Side chains at the interface of a minibinder and threonine–tRNA ligase

The target, threonine–tRNA ligase from Bacteroidota (possibly a single domain): MLEHYAGKFPLWISPLQVKILPISDKFMDYCKEILTQLNSKGIRAEIDDRSEKIGRKIRDTELAHIPYMFVVGEKEMNEKAVSLRIQGKGDQGSIPVSEIIADMKKSILERI

The starting binder, a helical protein of 63 residues: SIYERRLNRTSNSIRMAAEEDDYEFFIDIILEEKEKLGGELPIEFLRMLLKRFIYFLKEKAAQ

Here is the predicted structure of the unmutated complex.
């Protein structure tokens, strides 16, 4: 039924809510820090740690219907941010992780 | 303009592509913008995307 009405699932129902995508291995420690923060808040997340081009990681994540995608580069690491992509809405820009977590917790609590 | 707004929103991804010399990712960004505009990418907007990518490549090279 849900598949017929949308190509997207509400955040609170998704088995995996966030995929974290480092552009290169250089950012892996920061990605693990983000993962720890998300898990501590009850947000279901995984890192795509494959040796793949970022474009491929993004496409695979979109095909898996994962609602939030965190793309991580050097500026993001230095600013404690991520480049946020939301399924169906696309690139939202570089946003501090603390702000995203607050917004996600609100969305989950309100079941929207 | 709508193109300026779209450029500003994707500027972060263009910067990331330039920082990593990832031309394939830059091409993916162009194709994504084309899709979002209904399958047509005006020459003016393509030029804006290219200029922004080149700007970031030059900025990186100056460091």
């Amino acid at each position: 039924m849900l598949e017929h009405y949308a190509g997207k699932f509400p955040l609170w129902i998704s088995p995996l809510q966030v995929k974290i995508l480092p552009i290169s291995d250089k950012f892996m420690d920061y990605c693990k820090e983000i993962l720890t923060q998300l898990n501590s808040k009850g947000i279901r997340a995984e890192i795509d740690d494959r040796s793949e081009k970022i474009g491929r990681k993004i496409r695979d994540t979109e095909l898996a219907h994962i609602p939030y995608m965190f793309v991580v580069g050097e500026k993001e690491m230095n600013e404690k941010a991520v480049s946020l992509r939301i399924q169906g809405k696309g690139d939202q820009g570089s946003i501090p992780v603390s702000e995203i977590i607050a917004d996600m917790k609100k969305s989950i609590l309100e079941r929207i | 303009s709508i193109y300026e707004r779209r450029l500003n929103r994707t500027s972060n991804s263009i910067r990331m592509a330039a920082e990593e010399d990832d031309y394939e990712f830059f091409i993916d960004i162009i194709l994504e913008e084309k899709e979002k505009l209904g399958g047509e990418l005006p020459i003016e907007f393509l030029r804006m995307l290219l200029k922004r990518f080149i700007y970031f490549l030059k900025e990186k090279a100056a460091q």

The site on the target combined helical residues (Ile54, Gly55, Ile58, Lys75, Glu76), strand residues (including Val71, Val72, Ser83, Arg85, Asp91 and Gln92) and loop residues such as Ile23 and Lys53. The binder faced it with its first two helices and the loop between them. All structures and binding effects described here were predicted by a model, and none is an experimental finding.

Each trial altered the best design so far, called the reference, and was compared with it. Substituted residues always belong to the binder, and the residues they touch belong to the target.

Trial 1 changed Phe25 to Gln in helix 2, where the aromatic ring had rested against Ile54 and Ile58. Predicted affinity fell, and the starting design remained the reference. The variant could not be placed with confidence. A polar amide was probably a poor replacement for a broad hydrophobic ring beside these isoleucines.

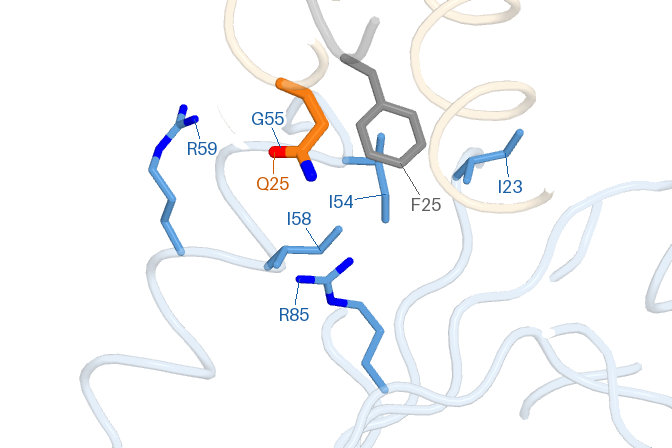
Phe25 to Gln near target Ile54, Ile58 and Arg85, with the old side chain gray, the new one orange and target residues blue. Throughout, dashed lines are the polar contacts of just the one model drawn; the text counts only contacts that most of the models share.

Trial 2 combined Ser13 to Lys, Asp22 to Gly and Phe25 to Ala. Ser13, in helix 1, had hydrogen-bonded to Asp91, loop residue Asp22 had grazed Ile54, and Phe25 had covered Ile54 and Ile58. The combination was predicted to be severely damaging. No reliable pose emerged. Losing the ring was a plausible cause, but the other substitutions could have contributed.

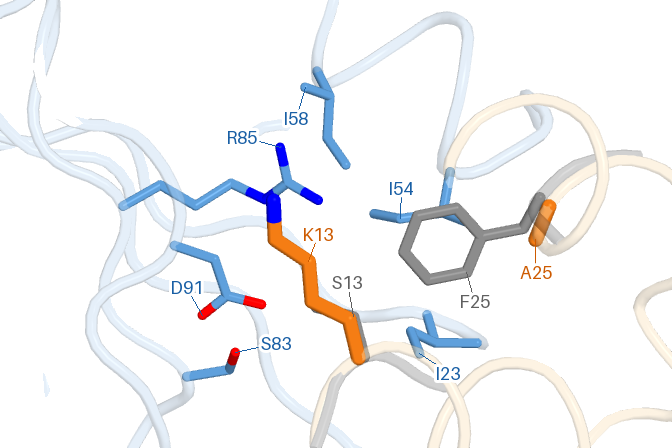
Phe25 to Ala and Ser13 to Lys, overlaid on the reference pose near target Ile54, Ile58 and Asp91.

Trial 3 made Arg15 to Gln, Glu19 to Gln and Glu24 to Leu. In helix 1, Arg15 had lain against Lys75 and formed a salt bridge with Glu76, while Glu19 brushed Glu74 and Lys75. Glu24, in helix 2, had scarcely reached Lys53. Predicted binding was much weaker, with no dependable pose. Glutamine cannot form the salt bridge, though that loss was not tested alone.

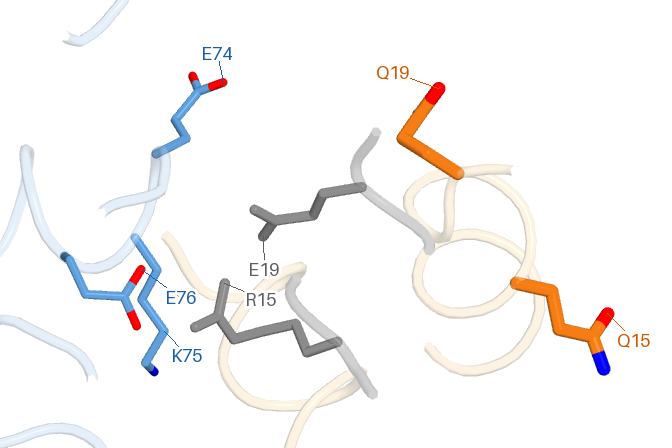
Arg15 to Gln and Glu19 to Gln, overlaid on the reference pose near target Glu74, Lys75 and Glu76.

Trial 4 changed Glu20 to Gln in helix 1, where the glutamate had leaned on Ile23. Predicted affinity rose, and this variant became the reference. Gln20 hydrogen-bonded to the backbone of Ile23 and Ile54 and packed against Lys53 and Ile54. An amide can donate hydrogen bonds to backbone carbonyls, which a charged carboxylate cannot, and this probably explained the gain.

Contacts also shifted elsewhere. Binder Arg9 settled against Asp91 and Gln92, and Thr10 gained a hydrogen bond to Asp91. Meanwhile Arg15 left Lys75, and Met16 lost touch with Val72 and Ser83.

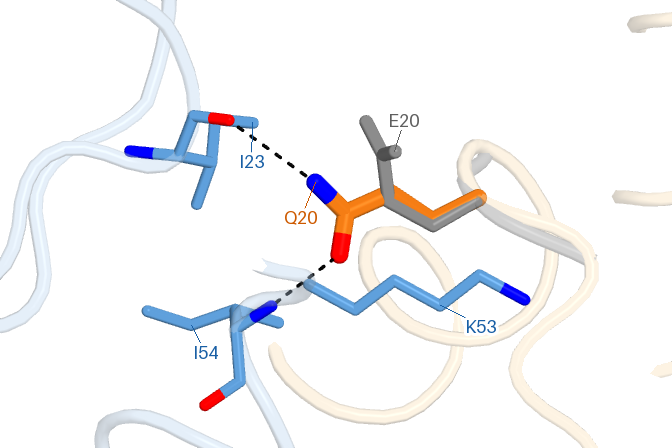
Glu20 to Gln near target Ile23, Lys53 and Ile54, with the old binder overlaid on the new pose.

Trial 5 introduced Asn8 to Lys in helix 1, with Leu46 to Phe and Glu59 to Lys in helix 3. None of the original residues had a lasting contact with the target. The variant was inferior by the score. The new side chains also stayed clear, and although the bond from Thr10 to Asp91 disappeared, the contacts offered little explanation.

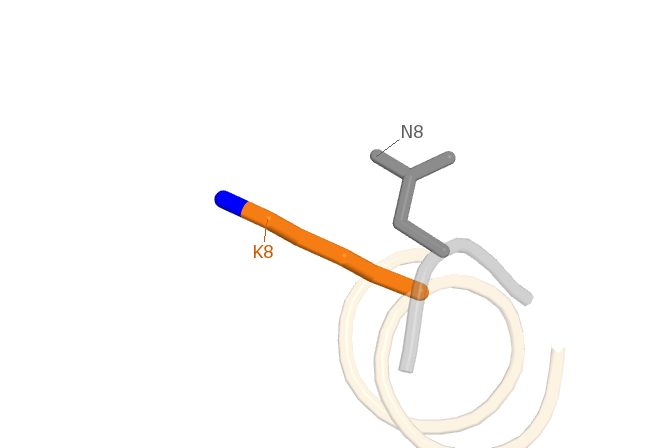
Asn8 to Lys, with no target residue near enough to draw.

Trial 6 combined Arg9 to Phe with two loop substitutions, Asp21 to Ser and Asp22 to Val. Arg9 had packed against Asp91 and Gln92, and Asp21 had grazed Lys53. Asp22 now lay against Lys53 and hydrogen-bonded to the Gly55 backbone. Predicted affinity decreased sharply, and the binder's position became uncertain. Valine's side chain cannot hydrogen-bond, and phenylalanine offers no charge to complement Asp91, so either change might have mattered.

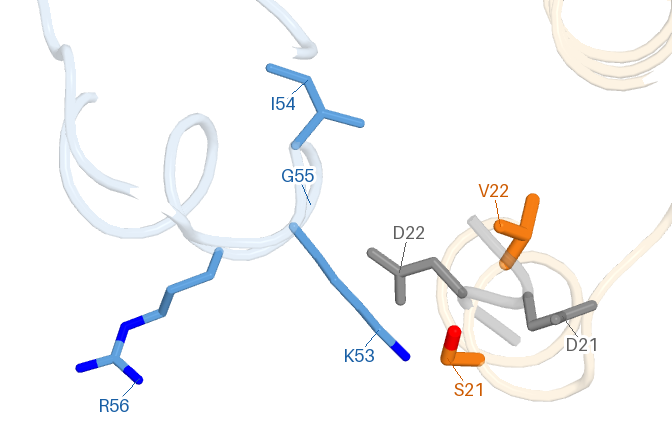
Asp22 to Val and Asp21 to Ser, overlaid on the reference pose near target Lys53, Gly55 and Arg56.

Trial 7 changed Glu35 to Arg, at a helix 2 position without persistent target contact. The charge reversal was predicted to be tolerated but brought no gain, so the reference was kept. Arg35 did not engage the target either. Binder Glu32 gained a hydrogen bond to the Asp91 backbone, while Thr10 lost its bond to Asp91, Gln20 its packing with Lys53, and Lys36 its bond to the Lys89 backbone. Apparently these contacts could shift at little net cost.

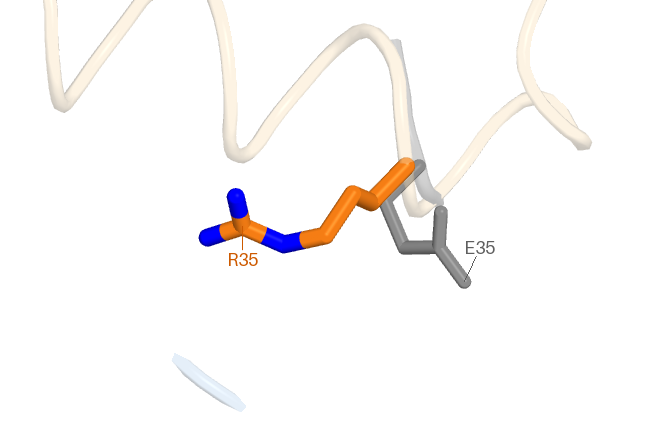
Glu35 to Arg, with no target residue within drawing range.

Trial 8 brought together Arg15 to Met, Glu19 to Gln and Phe25 to Leu. Arg15 had paired with Glu76, Glu19 had lightly touched Ile23, and Phe25 had spanned Ile54, Gly55 and Ile58. The design was far inferior by the score and had no trustworthy pose. Leucine is hydrophobic but smaller than phenylalanine and not flat, so it may have covered the patch poorly. The simultaneous loss of charges prevented a firm conclusion.

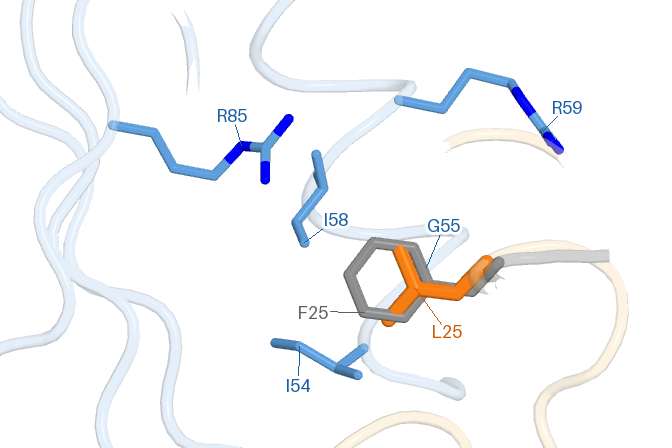
Phe25 to Leu near target Ile54, Gly55 and Ile58.

Trial 9 repeated Phe25 to Leu, this time with Glu19 to Asp and Glu32 to Gln. Phe25 and Glu19 had the contacts just described. Glu32, in helix 2, had formed a salt bridge with Arg85 while sitting near the like-charged Glu62. Predicted affinity fell steeply, and the model could not settle on a pose. Any relief of repulsion from Glu62 seemingly failed to offset the other changes.

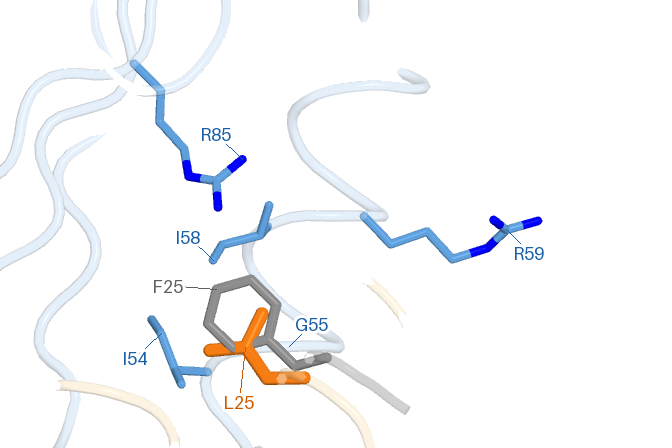
Phe25 to Leu beside target Ile54, Ile58 and Arg85.

Trial 10 made only Glu32 to Asp, shortening the partner of Arg85 by one methylene while keeping its charge. Predicted binding was weaker. Asp32 held no stable contact with the target, which suggested that the salt bridge needed the reach of glutamate as well as its charge.

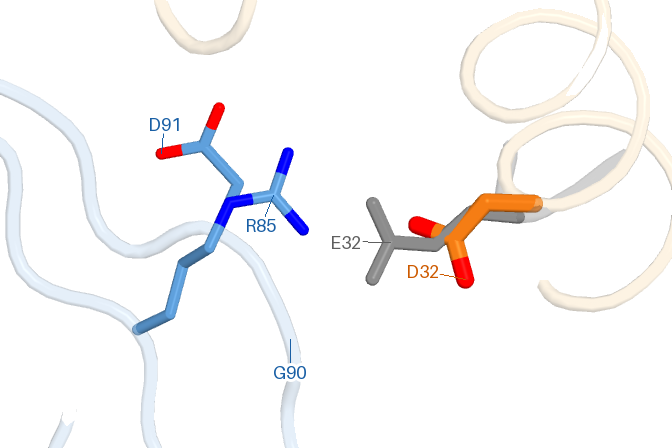
Glu32 to Asp near target Arg85, Gly90 and Asp91.

Trial 11 combined Arg15 to Ser, Glu24 to Gln and Glu32 to Leu. Arg15 and Glu32 had formed salt bridges with Glu76 and Arg85 respectively, and Glu24 had just reached Arg59. The set was predicted to be highly damaging, and no credible placement was found. Removing ion pairs from both helices was a likely reason, although their shares could not be separated.

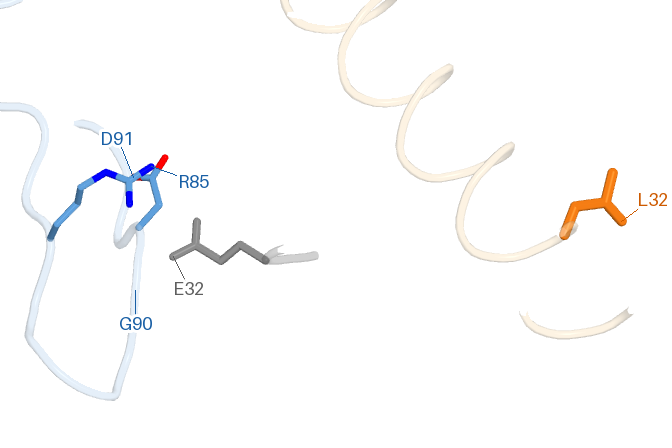
Glu32 to Leu, overlaid on the reference pose near target Arg85, Gly90 and Asp91.

Trial 12 made Arg9 to Glu, Glu24 to Ala and Glu32 to Asp. The original residues had, in turn, rested on Asp91 and Gln92, skimmed Arg59, and paired with Arg85. Predicted affinity decreased greatly, leaving the pose in doubt. Asp32 had already been unfavorable alone, and a new negative charge near Asp91 may have added repulsion.

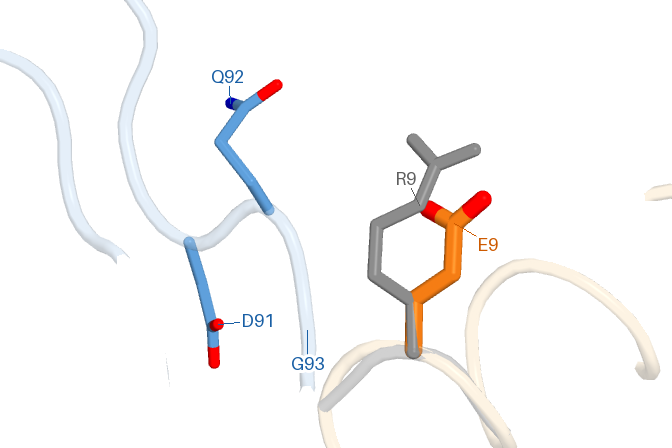
Arg9 to Glu, overlaid on the reference pose near target Asp91, Gln92 and Gly93.

Trial 13 changed only Arg9 to Gln, replacing the long cationic side chain that lay along Asp91 and Gln92. The result was inferior by the score. Gln9 still packed against Gln92 and even hydrogen-bonded to its backbone, but no longer touched Asp91. Arginine's length and positive charge probably suited this acidic spot better, so a new hydrogen bond did not guarantee a gain.

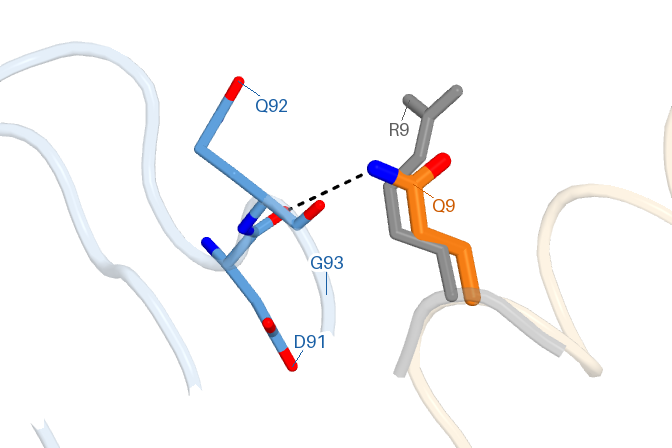
Arg9 to Gln beside target Asp91, Gln92 and Gly93.

Trial 14 combined Thr10 to Asn, Arg15 to Asp and Gln20 to Asn, all in helix 1. Thr10 had bonded to Asp91, Arg15 to Glu76, and Gln20 to the backbone of Ile23 and Ile54. Predicted binding was far weaker, and the binder could not be positioned reliably. Asp15 may have repelled Glu76, and the shorter amide of Asn20 may have fallen short of the backbone.

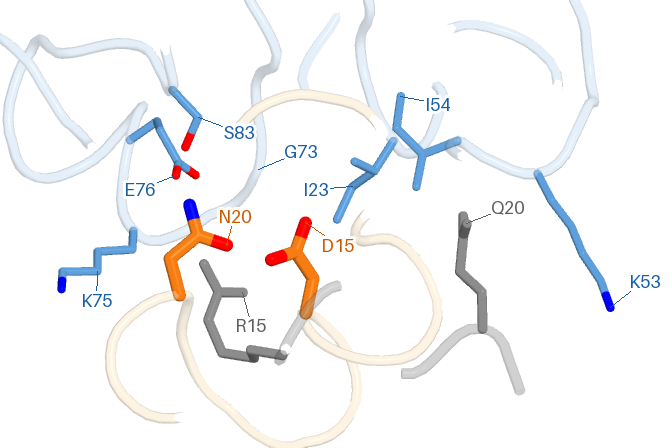
Gln20 to Asn and Arg15 to Asp, overlaid on the reference pose near target Ile23, Ile54 and Glu76.

Trial 15 introduced Asn8 to Lys and Asn12 to Ser in helix 1, with Ile43 to Lys in helix 3. Only Asn12 had a steady contact, which in this reference was a hydrogen bond to Glu76. Predicted affinity increased greatly, and all three substitutions were carried into a new reference. Ser12 kept the bond to Glu76, neither lysine engaged the target, and binder Met16 gained packing against Val72 and Glu76. The smaller serine may have let helix 1 sit more snugly, but no substitution was isolated, so the credit belonged to the set.

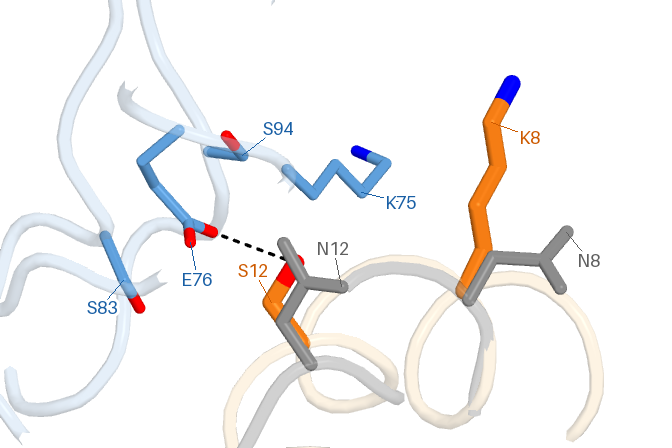
Asn12 to Ser and Asn8 to Lys, shown with target Lys75, Glu76, Ser83 and Ser94.

Trial 16 changed Ile29 to Val in helix 2, where the isoleucine had made only glancing contact with Arg85. Predicted affinity was essentially unchanged, and the reference stood. Val29 grazed Arg85 in the same way, so the missing methyl group probably mattered little. The bond from Thr10 to Asp91 again vanished without evident cost.

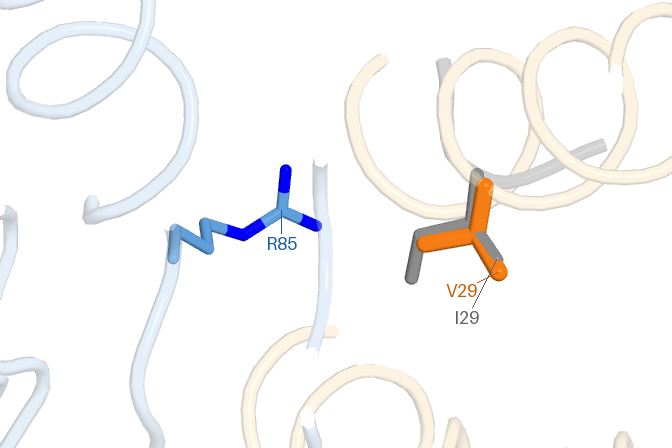
Ile29 to Val near target Arg85.

Trial 17 made Glu19 to Tyr, at a position that had only brushed Ile23. This single substitution was predicted to be very damaging, and it left no convincing pose. The old contact was too slight to explain the result. A bulky ring might have crowded the edge of the interface, but that remained conjecture.

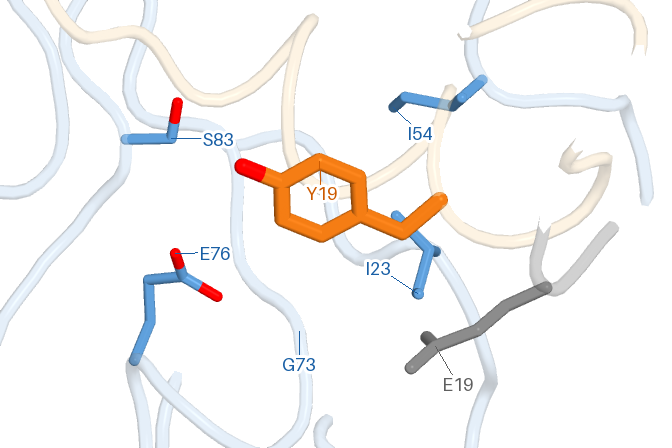
Glu19 to Tyr, overlaid on the reference pose near target Ile23, Gly73 and Glu76.

Trial 18 combined Arg9 to Gln, Ser12 to Glu and Phe25 to Ser. Arg9 had lain on Asp91 and Gln92, Ser12 had bonded to Glu76, and Phe25 had packed against Ile54, Gly55, Ile58 and Arg85. Predicted affinity fell markedly, with no secure pose. Gln9 had been unfavorable alone, Glu12 would face a like charge, and Ser25 would leave the hydrophobic patch uncovered, so all could have contributed.

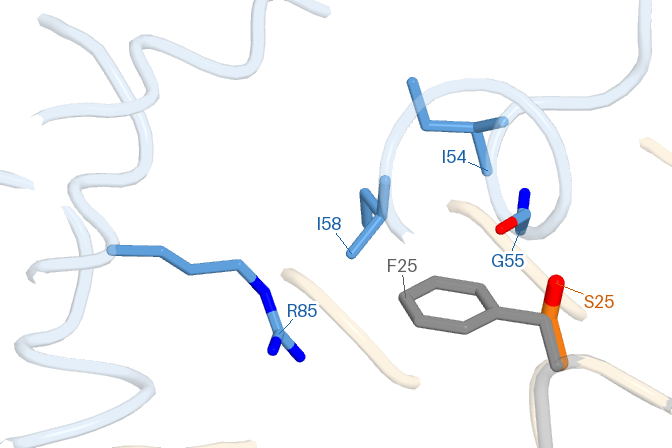
Phe25 to Ser, overlaid on the reference pose near target Ile54, Gly55, Ile58 and Arg85.

The best design overall came from trial 15 and carried Asn8 to Lys, Asn12 to Ser, Glu20 to Gln and Ile43 to Lys. It was far superior to the start by the score, and its interface was modelled with confidence.

Its sequence: SIYERRLKRTSSSIRMAAEQDDYEFFIDIILEEKEKLGGELPKEFLRMLLKRFIYFLKEKAAQ

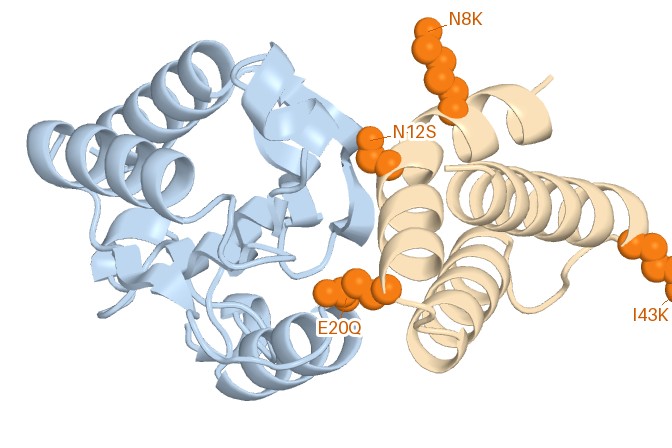
The final complex, with the target pale blue, the binder pale orange and the side chains that differ from the start as orange spheres.

For this target, the predictions favored a large hydrophobic ring at binder position 25, covering Ile54, Gly55 and Ile58, and glutamine at 20, bonding to the backbone of Ile23 and Ile54. They also favored long charged side chains on the flanks, with arginine at 9 beside Asp91 and glutamate at 32 reaching Arg85. Single substitutions supported each of these preferences.

The evidence was less direct for serine at 12 facing Glu76, serine at 13 facing Asp91, the loop aspartates at 21 and 22 near Lys53, and arginine at 15, all of which were changed only in combinations. Met16 was never varied, but its packing against Ile23, Val71, Val72 and Glu76 suggested a need for a hydrophobic side chain. Positions 29 and 35 each tolerated the one change tried.

The predictions argued against shrinking Phe25 or making it polar, shortening Glu32, removing the charge of Arg9 and putting tyrosine at 19. More tentatively, they disfavored acidic side chains at 9, 12 and 15, opposite the target's own Asp91 and Glu76.